Designing a minibinder against a DUF4145 domain-containing protein

The target is a DUF4145 domain-containing protein from Gammaproteobacteria.

Target sequence: MRPKDLILSNYNNMVNIFHQESDRGAAVLAGSYVENLLGSYLIYCMKDKSVEEKVFSSNGPLSTFSQRIDIAQAFGYIDKKSAKRLDLIRKIRNHFAHHPFDASFDDSPVKDWASNLSSLLDWKDEHKIISDAMTPRISYLVNCGYFCAITHVKMAGVDL

Starting binder: EVEKVIKFIQENEKKGKLKLISKLLQFIYKQIRENKDNPDEVLDFAAKIIKAIKNPKLKEVILNLAQGLVIYLLDEEYADKLEELVNS

Co-folded model of the target and the binder:
Amino acid sequence: MRPKDLILSNYNNMVNIFHQESDRGAAVLAGSYVENLLGSYLIYCMKDKSVEEKVFSSNGPLSTFSQRIDIAQAFGYIDKKSAKRLDLIRKIRNHFAHHPFDASFDDSPVKDWASNLSSLLDWKDEHKIISDAMTPRISYLVNCGYFCAITHVKMAGVDL
Amino acid sequence: EVEKVIKFIQENEKKGKLKLISKLLQFIYKQIRENKDNPDEVLDFAAKIIKAIKNPKLKEVILNLAQGLVIYLLDEEYADKLEELVNS
């Protein structure tokens, strides 16, 4: 998927698709969208784009979701909190991909990873965290959308 | 209340935009939780604060995130209504 194919309006249209999907469908589709967008963001950040094909190839240093997260964090393109959010998204997506019949947002380990995602939002009423009231599925999808929105703003040249 | 959030937008829109996005989502999420039985009140609140955003890229992002919250936490029918209110 090319960077120009990942615009904010496309993600918004996919929100309805994610909402209507099975747990597995939502987890894999939204998580893969995030993985591809992180790849597009890394291309946006690259000073020498002539190596794009090489570094994203199946044996390249940016071929996997975890590699993209680690490199983006190491070079300061994402902060530590964003890296943790992405790593939790990656774990949930990979769990559903490897357990096509038994995975559920309501079961460990997915439930636990989604709880950590709710905590990362850190939405409060005064001093009380209120984001922890989300279901695991909603927590995952909201965190995917949050990353996508922040990243599209950055790729649009808006200084955050 | 709406007036305090609008003042917050006016004071912070040109500074820490990441914190602005997170805080506005926090306020909208709180409204959804407190007013689940009155979605029109949630939409009025969200539309007013989104309309107060002057930066068009930031407004688009906040609207899209708010629509996601509305779809996931209320009902998909209210997402189009929110956009109509913001563009009215």

Every structure and binding outcome here is a computed prediction, with no experimental measurement behind it.

What's the verdict on lysine in place of the binder's Leu73? Strongly unfavorable: predicted binding is far weaker. Leu73, in helix 4, rests against the target's Ile138, which lysine hardly reaches, and binder residues 29 and 69 lose contacts too. A charged side chain probably makes a poor partner for this hydrophobic spot. The starting design remains the running best.

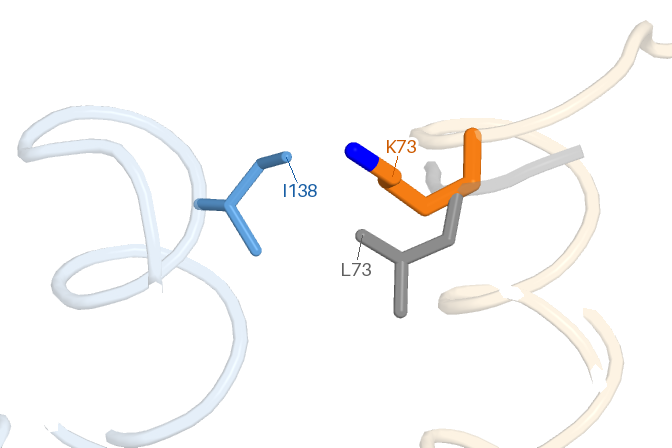
Lysine in place of Leu73 near the target's Ile138, with the old side chain gray, the new one orange and target residues blue. Only one of the repeated predictions is pictured each time, with dashes for its possible hydrogen bonds; the text follows the consensus of the predictions, so the two can differ.

Should arginine in place of the binder's Gln67 be avoided? No, it boosts predicted binding. Both side chains hydrogen-bond from helix 4 to the target's Asn12, so the contacts do not explain the gain, although arginine does offer more reach and more hydrogen-bond donors. This mutant becomes the running best.

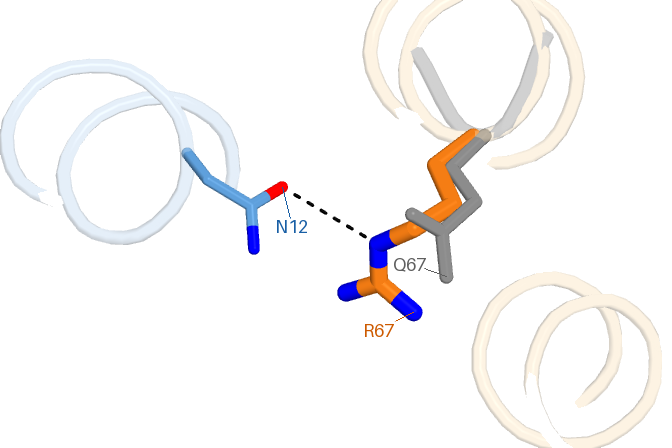
Arginine in place of Gln67, with the target's Asn12.

With valine in place of its Lys17, how well does the binder bind? About as well as the running best, by prediction. Lys17, in helix 2, lies against the target's Val158 and Leu160, while the shorter valine keeps only Leu160. Neither the charge nor the extra contact seems essential. The change is not kept.

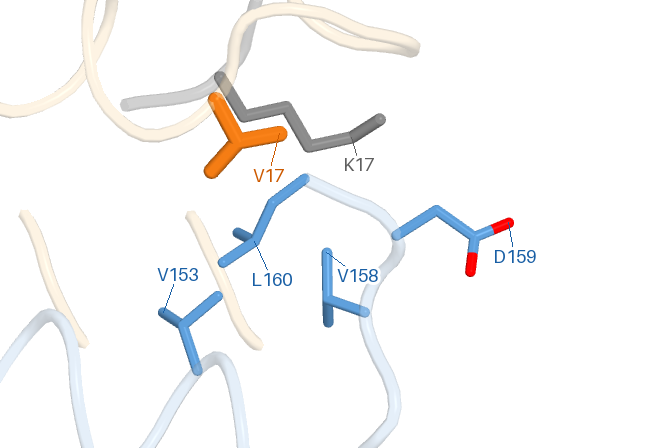
Valine in place of Lys17, with the target's Val153, Val158, Asp159 and Leu160.

Does binding get worse or better with phenylalanine in place of the binder's Tyr29? Most likely neither, the prediction says. Removing the hydroxyl from this helix 2 residue costs a hydrogen bond to the backbone of the target's Ile130, and contact with its Ser131 goes too. The ring still sits against the target's Trp123, Ile130 and Met134, which suggests that it does most of the work. Tyr29 stays for now.

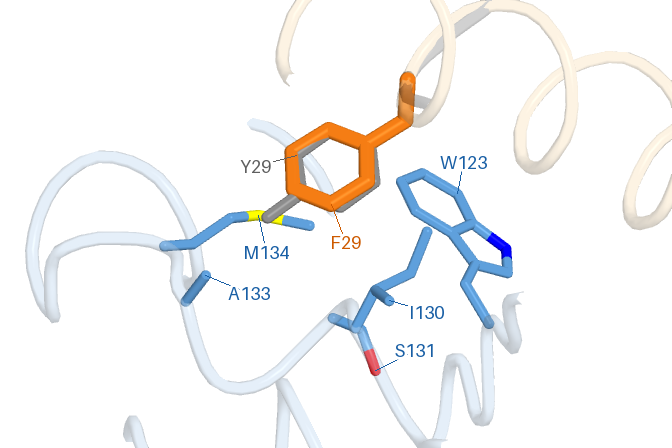
Phenylalanine in place of Tyr29, with the target's Trp123, Ile130, Ser131, Ala133 and Met134.

What's the verdict on glutamate in place of the binder's Tyr72? Favorable: binding is predicted to be stronger. From helix 4, tyrosine covers the target's Val15, His19, Ile138, Leu141 and Val142. Glutamate keeps only His19 and Ile138 of these, but it hydrogen-bonds to His19 and forms a salt bridge with the target's Arg137. Pairing with these polar groups apparently outweighs the lost hydrophobic packing, though contacts along the binder's helix 2 also shift. This is the new running best, carrying Arg67 and Glu72.

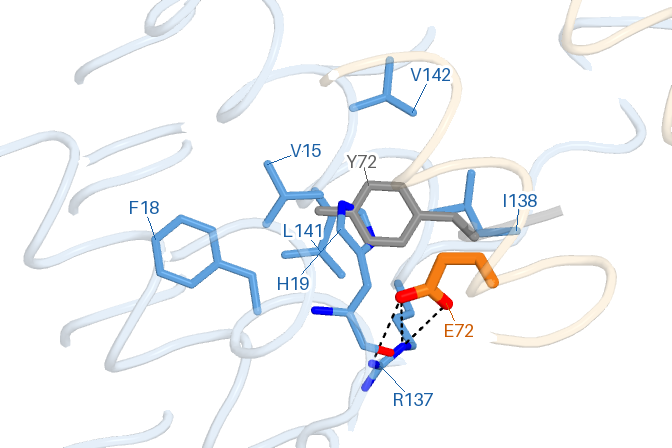
Glutamate in place of Tyr72, with target residues including Val15, His19, Arg137 and Ile138.

Should we avoid a binder with glutamine in place of Leu25, phenylalanine in place of Tyr29 and valine in place of Lys57? No, together they raise predicted binding. In helix 2, Gln25 keeps leucine's contacts with the target's Trp123 and Val142 and adds a hydrogen bond to the Val142 backbone. Phe29 gives up the hydrogen bonds that tyrosine now makes to the backbone of the target's Ala133 and Met134, but packs against both residues. In helix 4, Val57 adds the target's Val153 to the Ala156 and Val158 that lysine touched, a sensible match for a nonpolar patch.

No single change can take the credit, and Phe29 alone was neutral in an earlier background. All three join the running best.

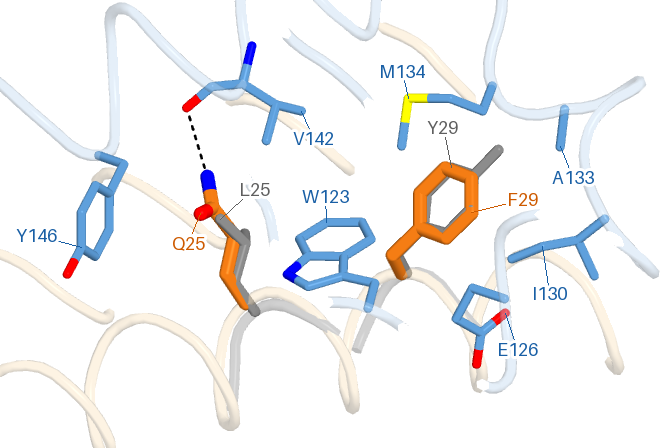
Phenylalanine in place of Tyr29 and glutamine in place of Leu25, with target residues including Trp123, Ile130, Met134 and Val142.

With glycine in place of its Glu83, how well does the binder bind? Probably about as well as before, as modelled. Glu83, in helix 5, only grazes the target's Asn12, and glycine makes no lasting contact, so there seems little to lose. The running best is unchanged.

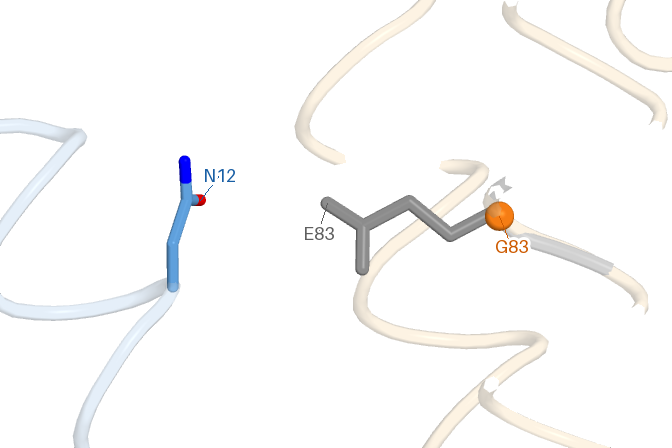
Glycine in place of Glu83, with the target's Asn12.

Does the binder do worse or better with asparagine in place of Gly16, asparagine in place of Ser22 and lysine in place of Gln26? Neither, by prediction. Position 16, in a loop, has little to do with the target either way. In helix 2, Asn22 hydrogen-bonds to the target's Trp123 and still touches Tyr146, much as serine did, and adds a bond to the Leu121 backbone. Lys26 keeps the contact with the target's Trp123, reaches Ile130 and bonds to the Lys124 backbone. But the binder's Gln25 loses its hold on the target's Val142, so gains and losses may cancel. None of these changes is kept.

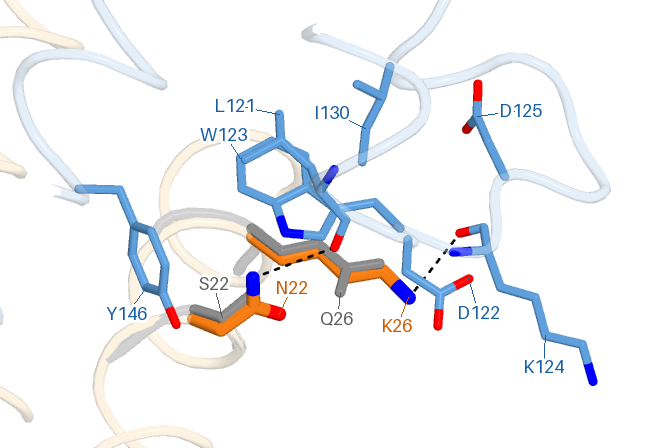
Lysine in place of Gln26 and asparagine in place of Ser22, with target residues including Leu121, Trp123, Lys124 and Tyr146.

What's the verdict on a binder with phenylalanine in place of Ile21, phenylalanine in place of Val57 and leucine in place of Glu72? Unfavorable: predicted binding is weaker. Phe21, in helix 2, keeps the target's Ile150 but trades Tyr146 for Val153. Phe57 touches the same three target residues as valine, despite its bulk. Leu72 gains packing against the target's Ile138 and Leu141 but forfeits the His19 hydrogen bond and the Arg137 salt bridge. That loss is a plausible cause, given glutamate's earlier advantage over tyrosine, but this mutant cannot separate the three changes. We discard it.

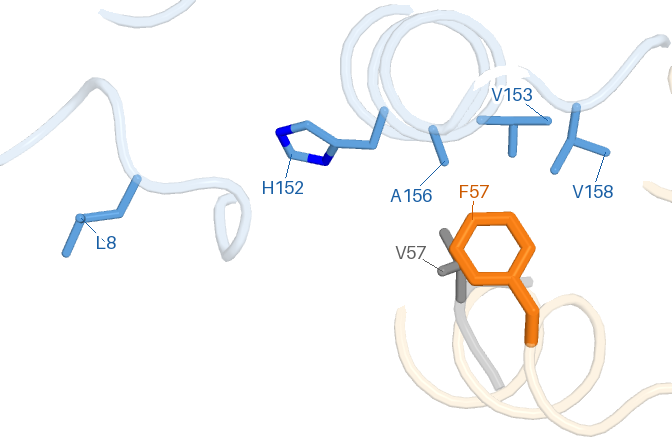
Phenylalanine in place of Val57, with the target's Leu8, His152, Val153, Ala156 and Val158.

Should asparagine in place of the binder's Arg33 be avoided? Not necessarily; it is predicted to be neutral. This helix 2 position loses its salt bridge with the target's Glu126 and stays against Ala133. The bridge seems dispensable, perhaps because water competes well for both charges. Arg33 remains.

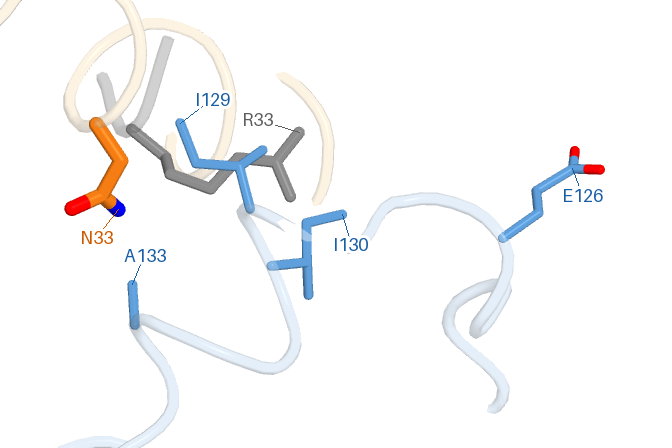
Asparagine in place of Arg33, with the target's Glu126, Ile129, Ile130 and Ala133.

With aspartate in place of its Glu76, how well does the binder bind? Much as before, in the model. Though one carbon shorter, aspartate still reaches from helix 5 to touch and hydrogen-bond with the target's Gln20. The running best keeps Glu76.

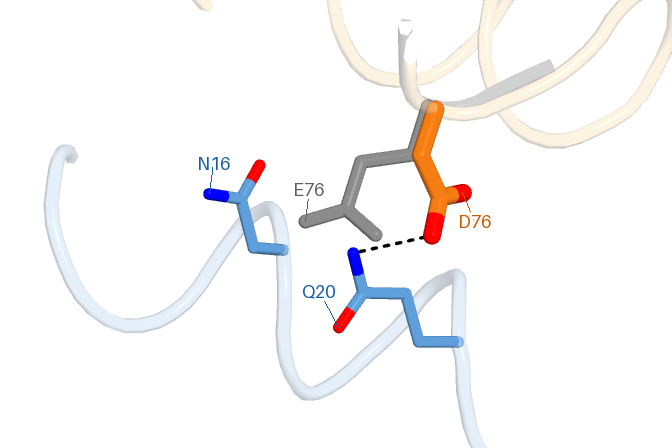
Aspartate in place of Glu76, with the target's Asn16 and Gln20.

Does binding get worse or better with methionine in place of the binder's Ile21? Most likely neither, by computation. This flexible hydrophobic side chain keeps isoleucine's contacts with the target's Tyr146 and Ile150 and adds Ala149. Elsewhere the binder's Gln25 lets go of the target's Val142, which may offset any benefit. Ile21 stays.

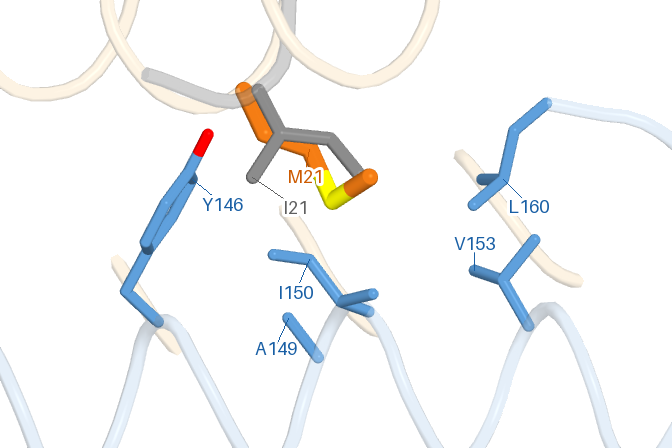
Methionine in place of Ile21, with the target's Tyr146, Ala149, Ile150, Val153 and Leu160.

What's the verdict on a binder with alanine in place of Arg33, lysine in place of Glu76 and glutamine in place of Glu83? Indifferent: no real change is predicted. Ala33 loses the salt bridge with the target's Glu126 and only brushes Ile129 and Ala133. Lys76 lies against the target's Asn16 and Gln20 without glutamate's hydrogen bond. Gln83, like glutamate, scarcely meets the target's Asn12. All three positions appear tolerant, and the running best stands.

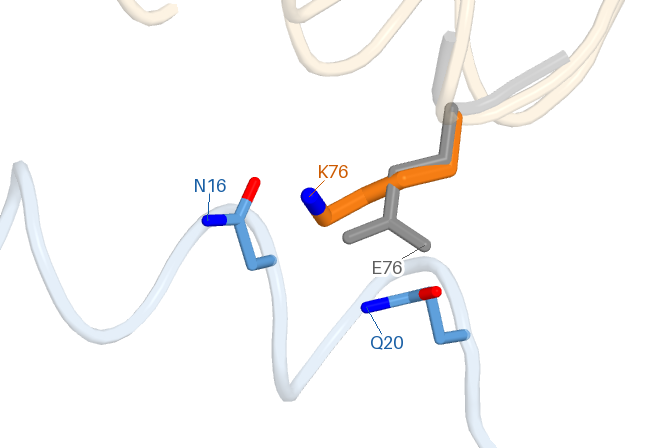
Lysine in place of Glu76, with the target's Asn16 and Gln20.

Should isoleucine in place of the binder's Val61 be avoided? Yes, predicted binding drops. Valine, in helix 4, nestles against the target's Ala149 and Val153, and isoleucine adds Leu8 and His152. Farther along that helix, however, the binder's Asn64 and Arg67 lose contact with the target's Val15, and Arg67 loses a hydrogen bond to the target's Asn12 backbone. One extra carbon may be enough to nudge the helix out of its best fit. Val61 is retained.

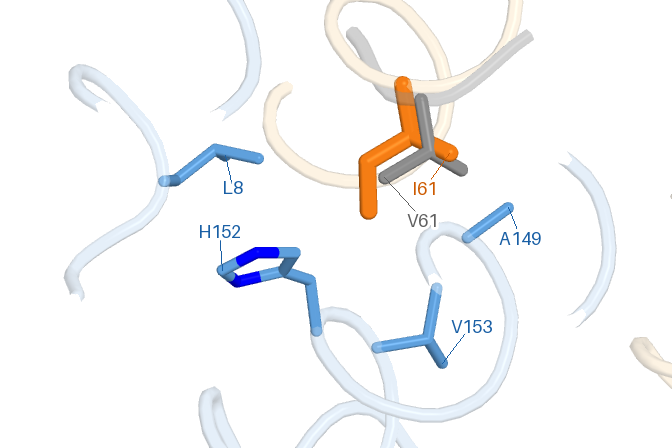
Isoleucine in place of Val61, with the target's Leu8, Ala149, His152 and Val153.

With lysine in place of its Glu83, how well does the binder bind? About as well as before, the prediction says. Either side chain only skims the target's Asn12, which probably explains why even reversing the charge matters so little. The change is not kept.

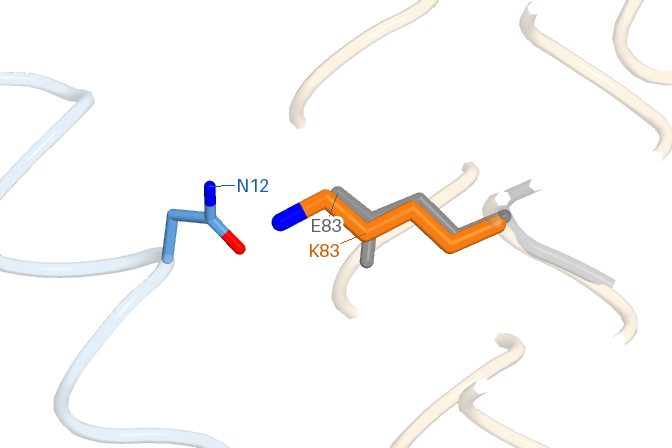
Lysine in place of Glu83, with the target's Asn12.

The best design overall therefore carries five changes: Gln25, Phe29, Val57, Arg67 and Glu72. It is predicted to bind far better than the starting design, and its interface is modelled with confidence.

Final binder: EVEKVIKFIQENEKKGKLKLISKLQQFIFKQIRENKDNPDEVLDFAAKIIKAIKNPVLKEVILNLARGLVIELLDEEYADKLEELVNS

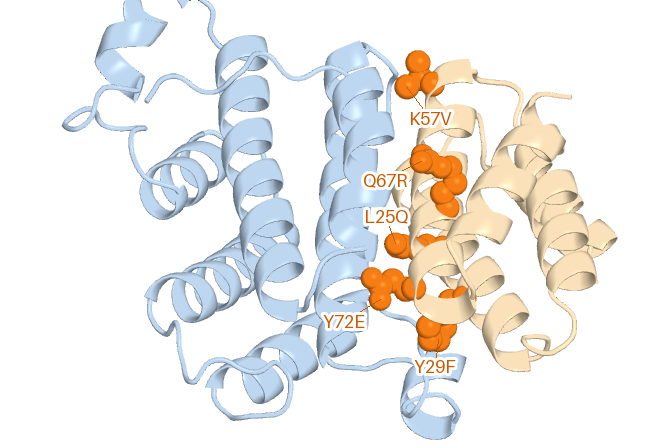
The final complex, with the target pale blue, the binder pale orange and the side chains that differ from the start as orange spheres.

So what does this target want from a binder? The predictions favor an interface carried by the binder's helices 2 and 4. On helix 2, they favor a hydrophobic residue at 21 against the target's Tyr146 and Ile150, and an aromatic ring at 29 against its Trp123, Ile130 and Met134. Glutamine at 25 and valine at 57 fit well, though their support comes only from a combined mutant.

On helix 4, the predictions favor a compact valine at 61 and leucine at 73, both facing hydrophobic target residues. Between them they favor charged side chains: arginine at 67, which in the final model hydrogen-bonds to the target's Asn12 and Asn16, and glutamate at 72 for its His19 and Arg137. Binder positions 17, 33, 76 and 83 tolerate the changes tried. The predictions argue against lysine at 73, extra bulk at 61 and giving up the polar pairing at 72 for more hydrophobic contact.